Nanobody design against YceD

The binder covers a surface of the target made of several strands and a short, largely hydrophobic helix near the C-terminus. The target is the large ribosomal RNA subunit accumulation protein YceD from Oxalobacteraceae, and the binder is a 120-residue nanobody. All structures here are computed, as is every verdict on whether binding rises, falls or holds.

Target sequence: MSNTIVDAFAFCRVGDQRDGVTPVAGLARLAAEAAMPDGEIRWSFHGGRHPKGYPQLSMAVEGEVSLVCQRCLLPFSYAFATQSLLLLANDETEADATEEALDDESIDVIVGSAALDLLQLAEDEALLAIPLSPRHPQCPGGAAIPAPEKPDSPFAVLHKLKK

Starting design: QVQLQESGGGLVQAGGSLRLSCAASGSTFLLVVTGWYRQAPGKEREFVAGILILGSTEYADSVKGRFTISRDNDTVYLQMNSLKPEDTAVYYCAAAENVATGATDTTAYWGQGTQVTVSS

Folding the sequences together gives this model.
Amino acid sequence: MSNTIVDAFAFCRVGDQRDGVTPVAGLARLAAEAAMPDGEIRWSFHGGRHPKGYPQLSMAVEGEVSLVCQRCLLPFSYAFATQSLLLLANDETEADATEEALDDESIDVIVGSAALDLLQLAEDEALLAIPLSPRHPQCPGGAAIPAPEKPDSPFAVLHKLKK
Amino acid sequence: QVQLQESGGGLVQAGGSLRLSCAASGSTFLLVVTGWYRQAPGKEREFVAGILILGSTEYADSVKGRFTISRDNDTVYLQMNSLKPEDTAVYYCAAAENVATGATDTTAYWGQGTQVTVSS
Repeated sequence: MSNTIVDAFAFCRVGDQRDGVTPVAGLARLAAEAAMPDGEIRWSFHGGRHPKGYPQLSMAVEGEVSLVCQRCLLPFSYAFATQSLLLLANDETEADATEEALDDESIDVIVGSAALDLLQLAEDEALLAIPLSPRHPQCPGGAAIPAPEKPDSPFAVLHKLKK
Repeated sequence: QVQLQESGGGLVQAGGSLRLSCAASGSTFLLVVTGWYRQAPGKEREFVAGILILGSTEYADSVKGRFTISRDNDTVYLQMNSLKPEDTAVYYCAAAENVATGATDTTAYWGQGTQVTVSS
């Protein structure tokens, strides 16, 4: 078992790293959103320091989760990849002040902890990636029996963005 | 804002090798996928290889076993071995922020392209 509970400030101070692969079935909140208990998330955390001196935690999450399409009610594979920067503050007042000073919606500020749960953060990120009303990009047509299809990969999205 | 710059293209004999580089600069911390595409004269642009932020890769069938994509920080490489004349094309680097199945609001960036010419 990898240790996913860390002292947040120490983690950032020494430039520590943690990564792992966790089944969706092992993440209670994420599993509750899934159509089936298959799939997994891959996650990585890197500690460091923001150029303005704040302790910084870089989080990357890739996942594949089975969801129920809200248009056709059939399950489909939903794949995503995200990266976020989190800055650490000593308390909520400092967190609010730091967010105002940065004025950058792409960076979040959290209250650091001597027992920060990295896996909970990764699960939170995955939950935020799930749309409120998931749908196939292309639902199976008519009453035809769907042929097995590969799930859309994150690279498929890049293909569709050709220009 | 992110800028992508390809380099490493050129002229090479069939059977030779080249290594392409895609250097990303600017606000790169949100990029989660980088890929290589190519376009030969008179043909549509096609996917060649891609790499996700956590290291997962995908290759077009036509290049599997010959090309290897890798990443070192903000630079993505495409090692091209056993090159064939049909690999001749302009190779483009592309990258995107936050990707997901069916996403319509993904921000993507493209490089200017680098020419690869493989002579028989």

Numbering is sequential along each chain and follows no antibody scheme. Substitutions are always in the binder, and each mutant is made from the best design so far and compared with it.

The first mutant combines F29N and T34S in CDR1. Phe29 rests on the target's Leu85 and hydrogen-bonds through its backbone to Gln83, while Thr34 has no steady contact. Modelled with the target, the mutant seems no different as a binder and is set aside. Asn29 keeps both interactions and Ser34 grazes the target's Leu158, so the aromatic ring appears dispensable.

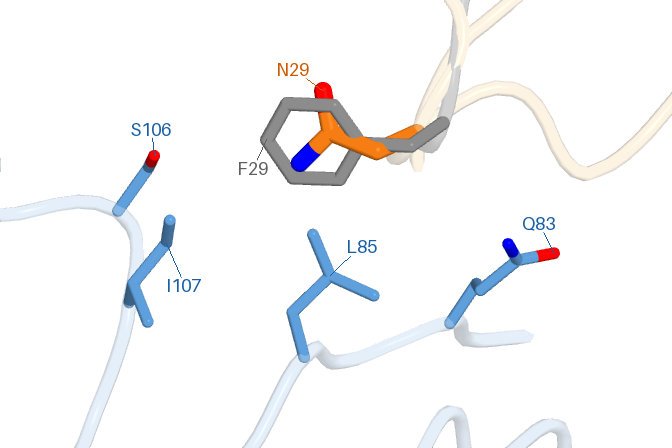
F29N beside the target's Gln83 and Leu85, with the old side chain gray, the new one orange and target residues blue. Throughout, dashed lines are the polar contacts of just the one model drawn; the text follows the consensus of the predictions, so the two can differ.

F29Q comes with A100L and A108M in CDR3, where Ala100 touches the target's Tyr78 and Phe80, and Ala108 its Leu161. This mutant is predicted to underperform the best design so far. Gln29 loses the backbone bond, Leu100 leaves the target's aromatic rings for Ala129, and Met108 stays on Leu161. Either loss could be responsible.

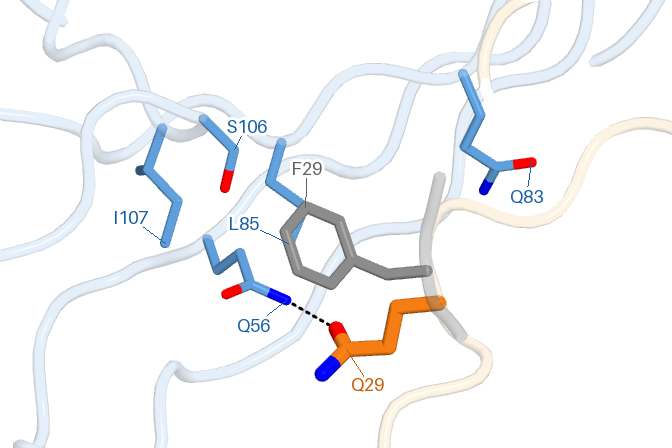
F29Q near the target's Gln83 and Leu85.

F29V is paired with T101A. In CDR3, Thr101 lies against the target's Tyr78, Pro137 and Asp152, and bonds to the Ala79 backbone through both its own backbone and its hydroxyl. In the model, the pair appears to impair binding severely. No reliable complex emerges. Losing the hydroxyl is a plausible cause, though Val29 may contribute.

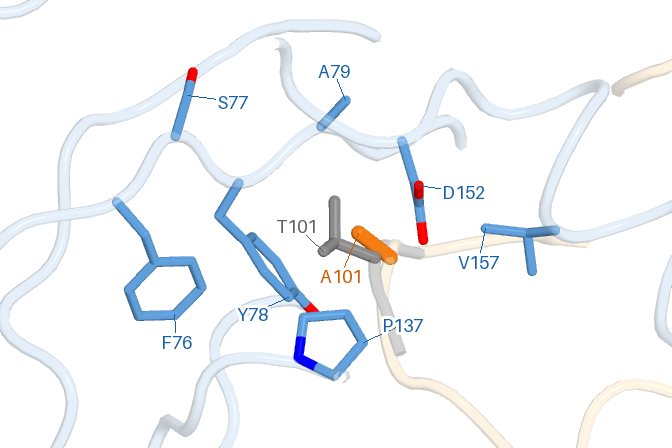
T101A with the target's Tyr78, Ala79, Pro137 and Asp152.

L31W replaces a CDR1 leucine that only brushes the target's Gln83. Predicted binding is on par with that of the best design so far, which stays. The tryptophan is just as detached, so its extra surface probably goes unused.

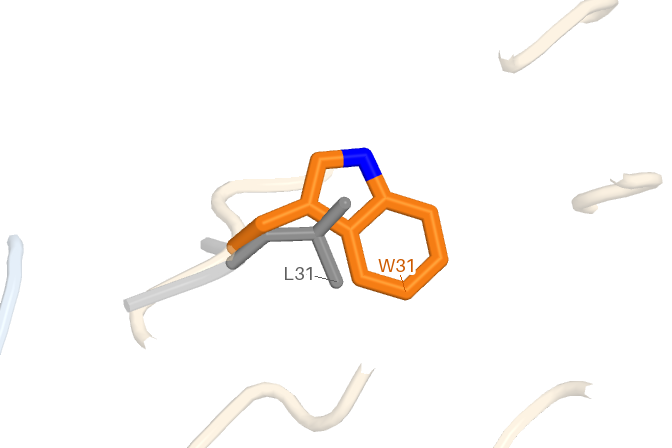
L31W, with no target residue close enough to draw.

L52Y and L54R in CDR2 are joined by G102M in CDR3. Leu52 touches the target's Glu62, Pro154 and Phe155. Leu54 nestles among the target's Arg42, Trp43, Ala60, Val61 and Glu62, with backbone bonds to Arg42 and Glu62, while Gly102 skims its Pro137. Against the best design so far, the prediction is far weaker. The binder cannot be placed with confidence, perhaps because larger side chains crowd the sites that the leucines fill.

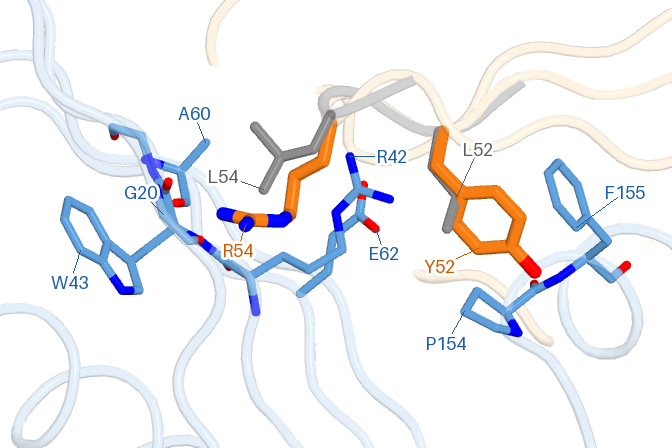
L54R and L52Y laid onto the earlier design's pose, near the target's Arg42, Trp43, Glu62 and Phe155.

A100F alone enlarges the alanine beside the target's Tyr78 and Phe80. According to the model, it decreases binding. The ring keeps those neighbours and adds Thr82 and Ala129, but the binder's Leu54 and Tyr37 lose hydrogen bonds to the target's Arg42 and His159. The local gain may come at the price of a shifted fit elsewhere.

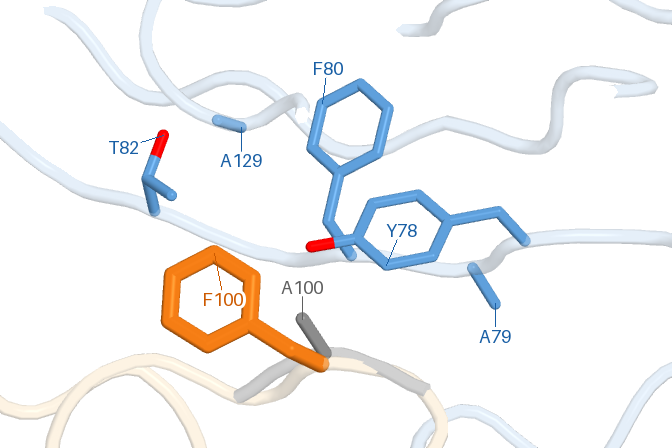
A100F among the target's Tyr78, Phe80, Thr82 and Ala129.

G50P in CDR2 and A94S in CDR3 change residues that just reach the target's Phe155 and Leu158, respectively. The modelled mutant seems to bind about as well and is not kept. Pro50 meets both of those residues and Ser94 brushes Leu161, but the binder's Val33 lets go of Phe155 and its Tyr37 of His159. Gains and losses probably cancel.

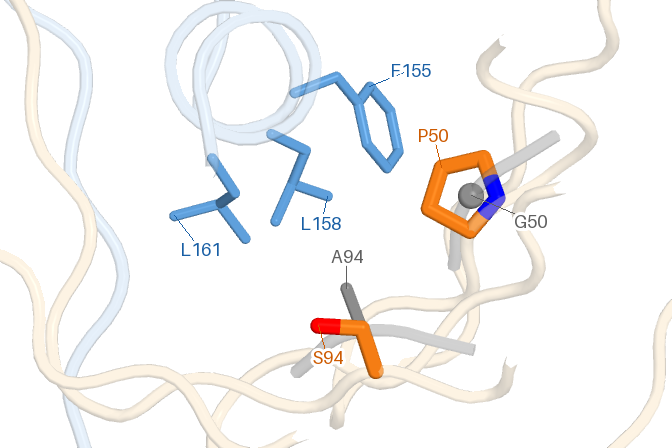
G50P and A94S near the target's Phe155, Leu158 and Leu161.

S56R and T57V in CDR2 accompany T101Y. Ser56 hydrogen-bonds to the target's Arg42 and Glu62, Thr57 grazes its Phe155, and Thr101 holds its Ala79 backbone. This binder is expected to underperform the best design so far. Arg56 forms a salt bridge with the target's Glu64, and Val57 remains peripheral. Tyr101 reaches the target's Phe76 and keeps the backbone pairing but loses the side-chain bond, while the binder's Ala100 comes off Tyr78 and Phe80. Disturbing CDR3 may outweigh the salt bridge.

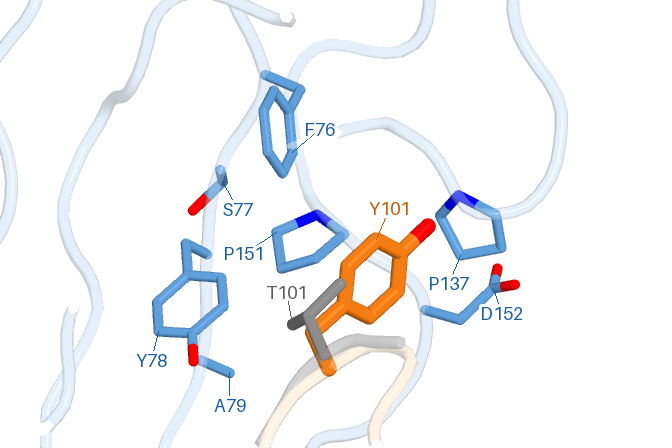
T101Y with the target's Phe76, Tyr78, Ala79 and Pro137.

L30V, L54F and T101V alter a CDR1 leucine lightly touching the target's Gln83 and Ser106, the leucine beside its Trp43, and the threonine bonded to its Ala79. Together they appear to impair predicted binding greatly. There is no trustworthy pose to inspect. Valine has threonine's shape without its hydroxyl, and phenylalanine may be too large at 54, but the effects cannot be separated.

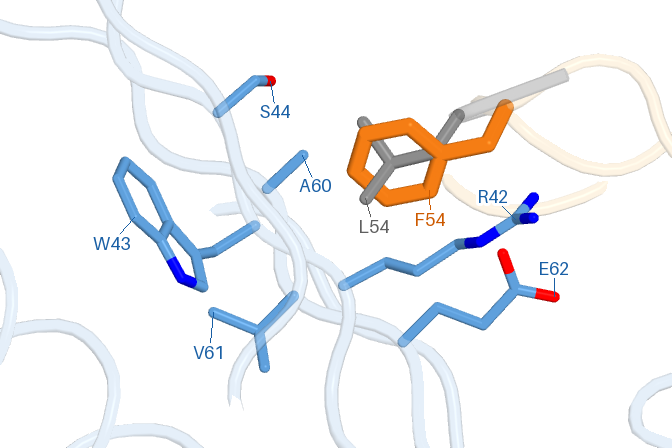
L54F near the target's Arg42, Trp43, Ala60 and Glu62.

L31Y, L52H and E58W replace the peripheral Leu31 and the CDR2 residues Leu52 and Glu58. Both of the latter touch the target's Phe155, and Glu58 also hydrogen-bonds to its Ser153. Computed binding is far worse than that of the best design so far. The model settles on no dependable arrangement. Since position 31 tolerates tryptophan, the CDR2 substitutions are the likelier cause.

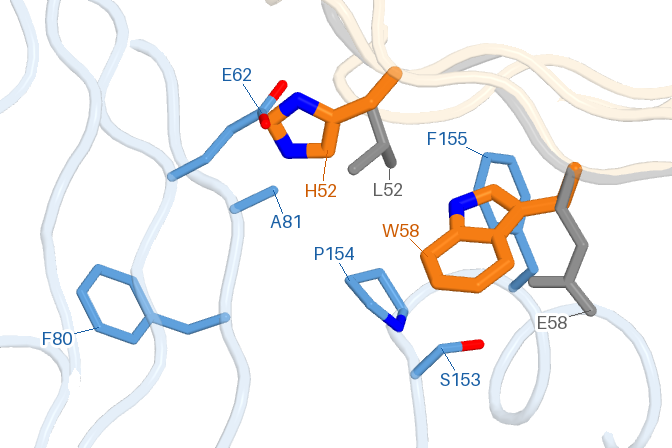
L52H and E58W laid onto the earlier design's pose, by the target's Glu62, Ser153, Pro154 and Phe155.

L30R, S56R and A108V change the leucine near the target's Gln83 and Ser106, the serine bonded to its Arg42 and Glu62, and the alanine on its Leu161. Compared with the best design so far, the prediction is stronger, and all three are carried forward. Arg30 stays peripheral, Arg56 forms a salt bridge with the target's Glu62, and Val108 offers Leu161 a larger nonpolar side chain. Charge pairing and closer packing may both help, though neither is isolated.

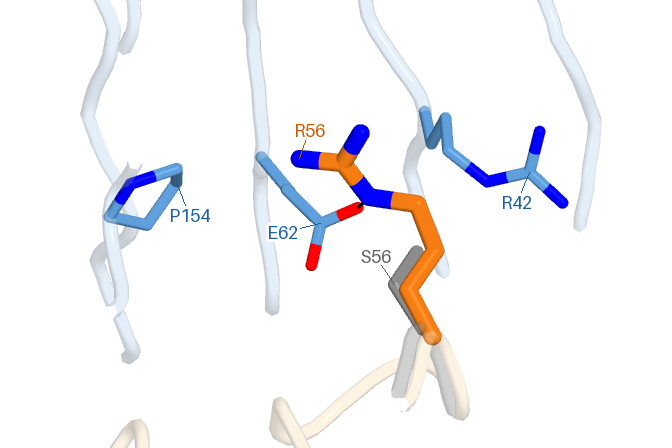
S56R with the target's Arg42, Glu62 and Pro154.

V33L in CDR1 is combined with A100F. Val33 sits against the target's Phe155 and Leu158, and Ala100 against its Tyr78 and Phe80. According to the model, the pair increases binding, and both are kept. Leu33 retains the same partners, Phe100 contacts the target's Phe80, Thr82 and Ala129, and the binder's Asn98 gains a bond to the Gln83 backbone. Because A100F alone fares worse in the starting design, the gain may come from Leu33, or the ring may need the other substitutions to fit.

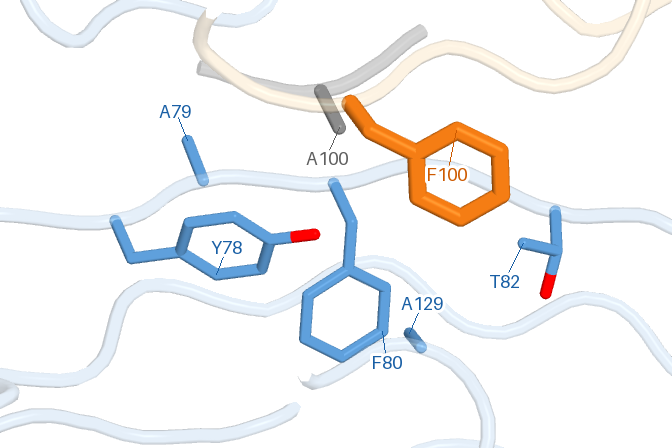
A100F beside the target's Phe80, Thr82 and Ala129.

R56Y and F100W replace the arginine, now paired with the target's Glu64 and touching its Phe155, and the ring on its Phe80, Thr82 and Ala129. In the modelled complex, this mutant seems a much weaker binder. Tyr56 keeps Phe155 but cannot form a salt bridge, and Trp100 lies on the target's Tyr78 and Phe80, away from Thr82 and Ala129. Lost charge and excess bulk are both possible causes.

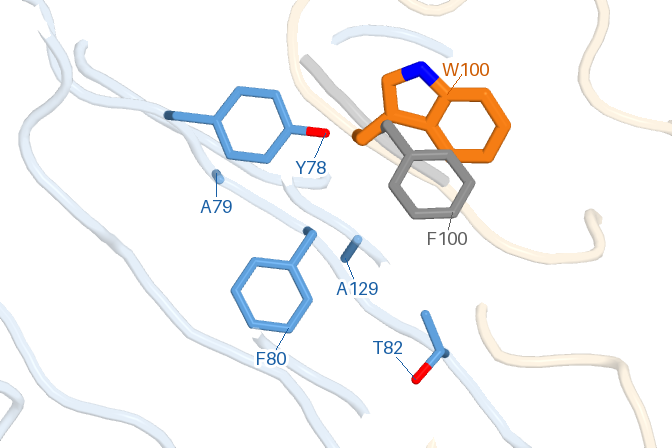
F100W with the target's Tyr78, Phe80, Thr82 and Ala129.

A96L changes a CDR3 alanine that scarcely reaches the target's Val157. The binder bearing it is predicted to outperform the best design so far and takes its place. Leu96 meets Val157, Leu158 and Leu161 on the target. It probably fills a hydrophobic gap, more than repaying the contacts lost by the binder's Val99, Thr101 and Thr106.

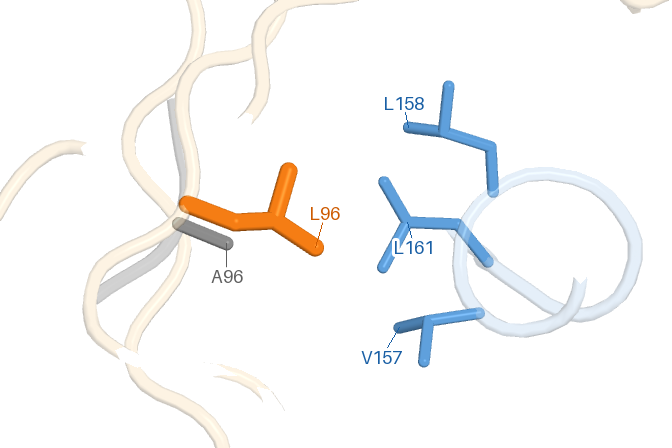
A96L against the target's Val157, Leu158 and Leu161.

R30L, L33V and L96A restore starting residues in place of the peripheral Arg30 and the two leucines that span the target's Phe155, Val157, Leu158 and Leu161. The reversal appears to impair modelled binding heavily. Leu30 brushes the target's Gln83 and Val33 keeps its partners, but Ala96 only grazes the helix, and the framework's Tyr37, Arg45 and Phe47 lose contacts there. This fits a need for hydrophobic bulk against the helix.

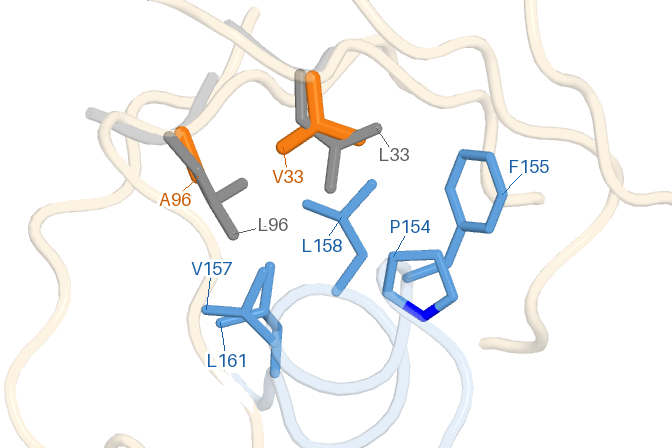
L33V and L96A facing the target's Phe155, Val157, Leu158 and Leu161.

The best design overall carries L30R, V33L, S56R, A96L, A100F and A108V. It is predicted to bind far better than the start, with a confidently modelled interface.

Final design: QVQLQESGGGLVQAGGSLRLSCAASGSTFRLVLTGWYRQAPGKEREFVAGILILGRTEYADSVKGRFTISRDNDTVYLQMNSLKPEDTAVYYCAALENVFTGATDTTVYWGQGTQVTVSS

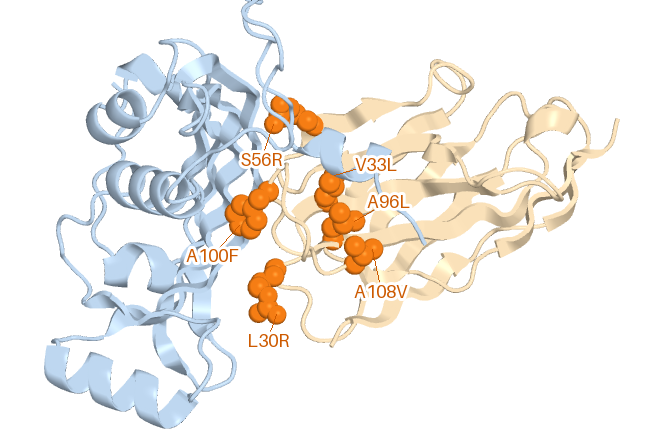
The final complex, with the target pale blue, the binder pale orange and side chains that differ from the start as orange spheres.

The predictions favor covering the target's Phe155, Val157, Leu158 and Leu161 with aliphatic side chains. The clearest case is leucine at binder position 96, accompanied by Leu33, Val108 and the framework aromatics. In CDR2 they favor keeping Leu52 and Leu54, with arginine at 56 near the target's Glu62 and Glu64. In CDR3 they favor preserving the backbone pairing of Val99 and Thr101 with the target's Ala81 and Ala79, along with the threonine hydroxyl. Phenylalanine at 100 is favored only in company with the other substitutions.

The things to avoid are shrinking Leu96 and, less certainly because they are tested only in combination, bulky or polar replacements at 52 and 54, tryptophan at 58 or 100, and any replacement of Thr101. Added bulk at 31 brings no predicted gain.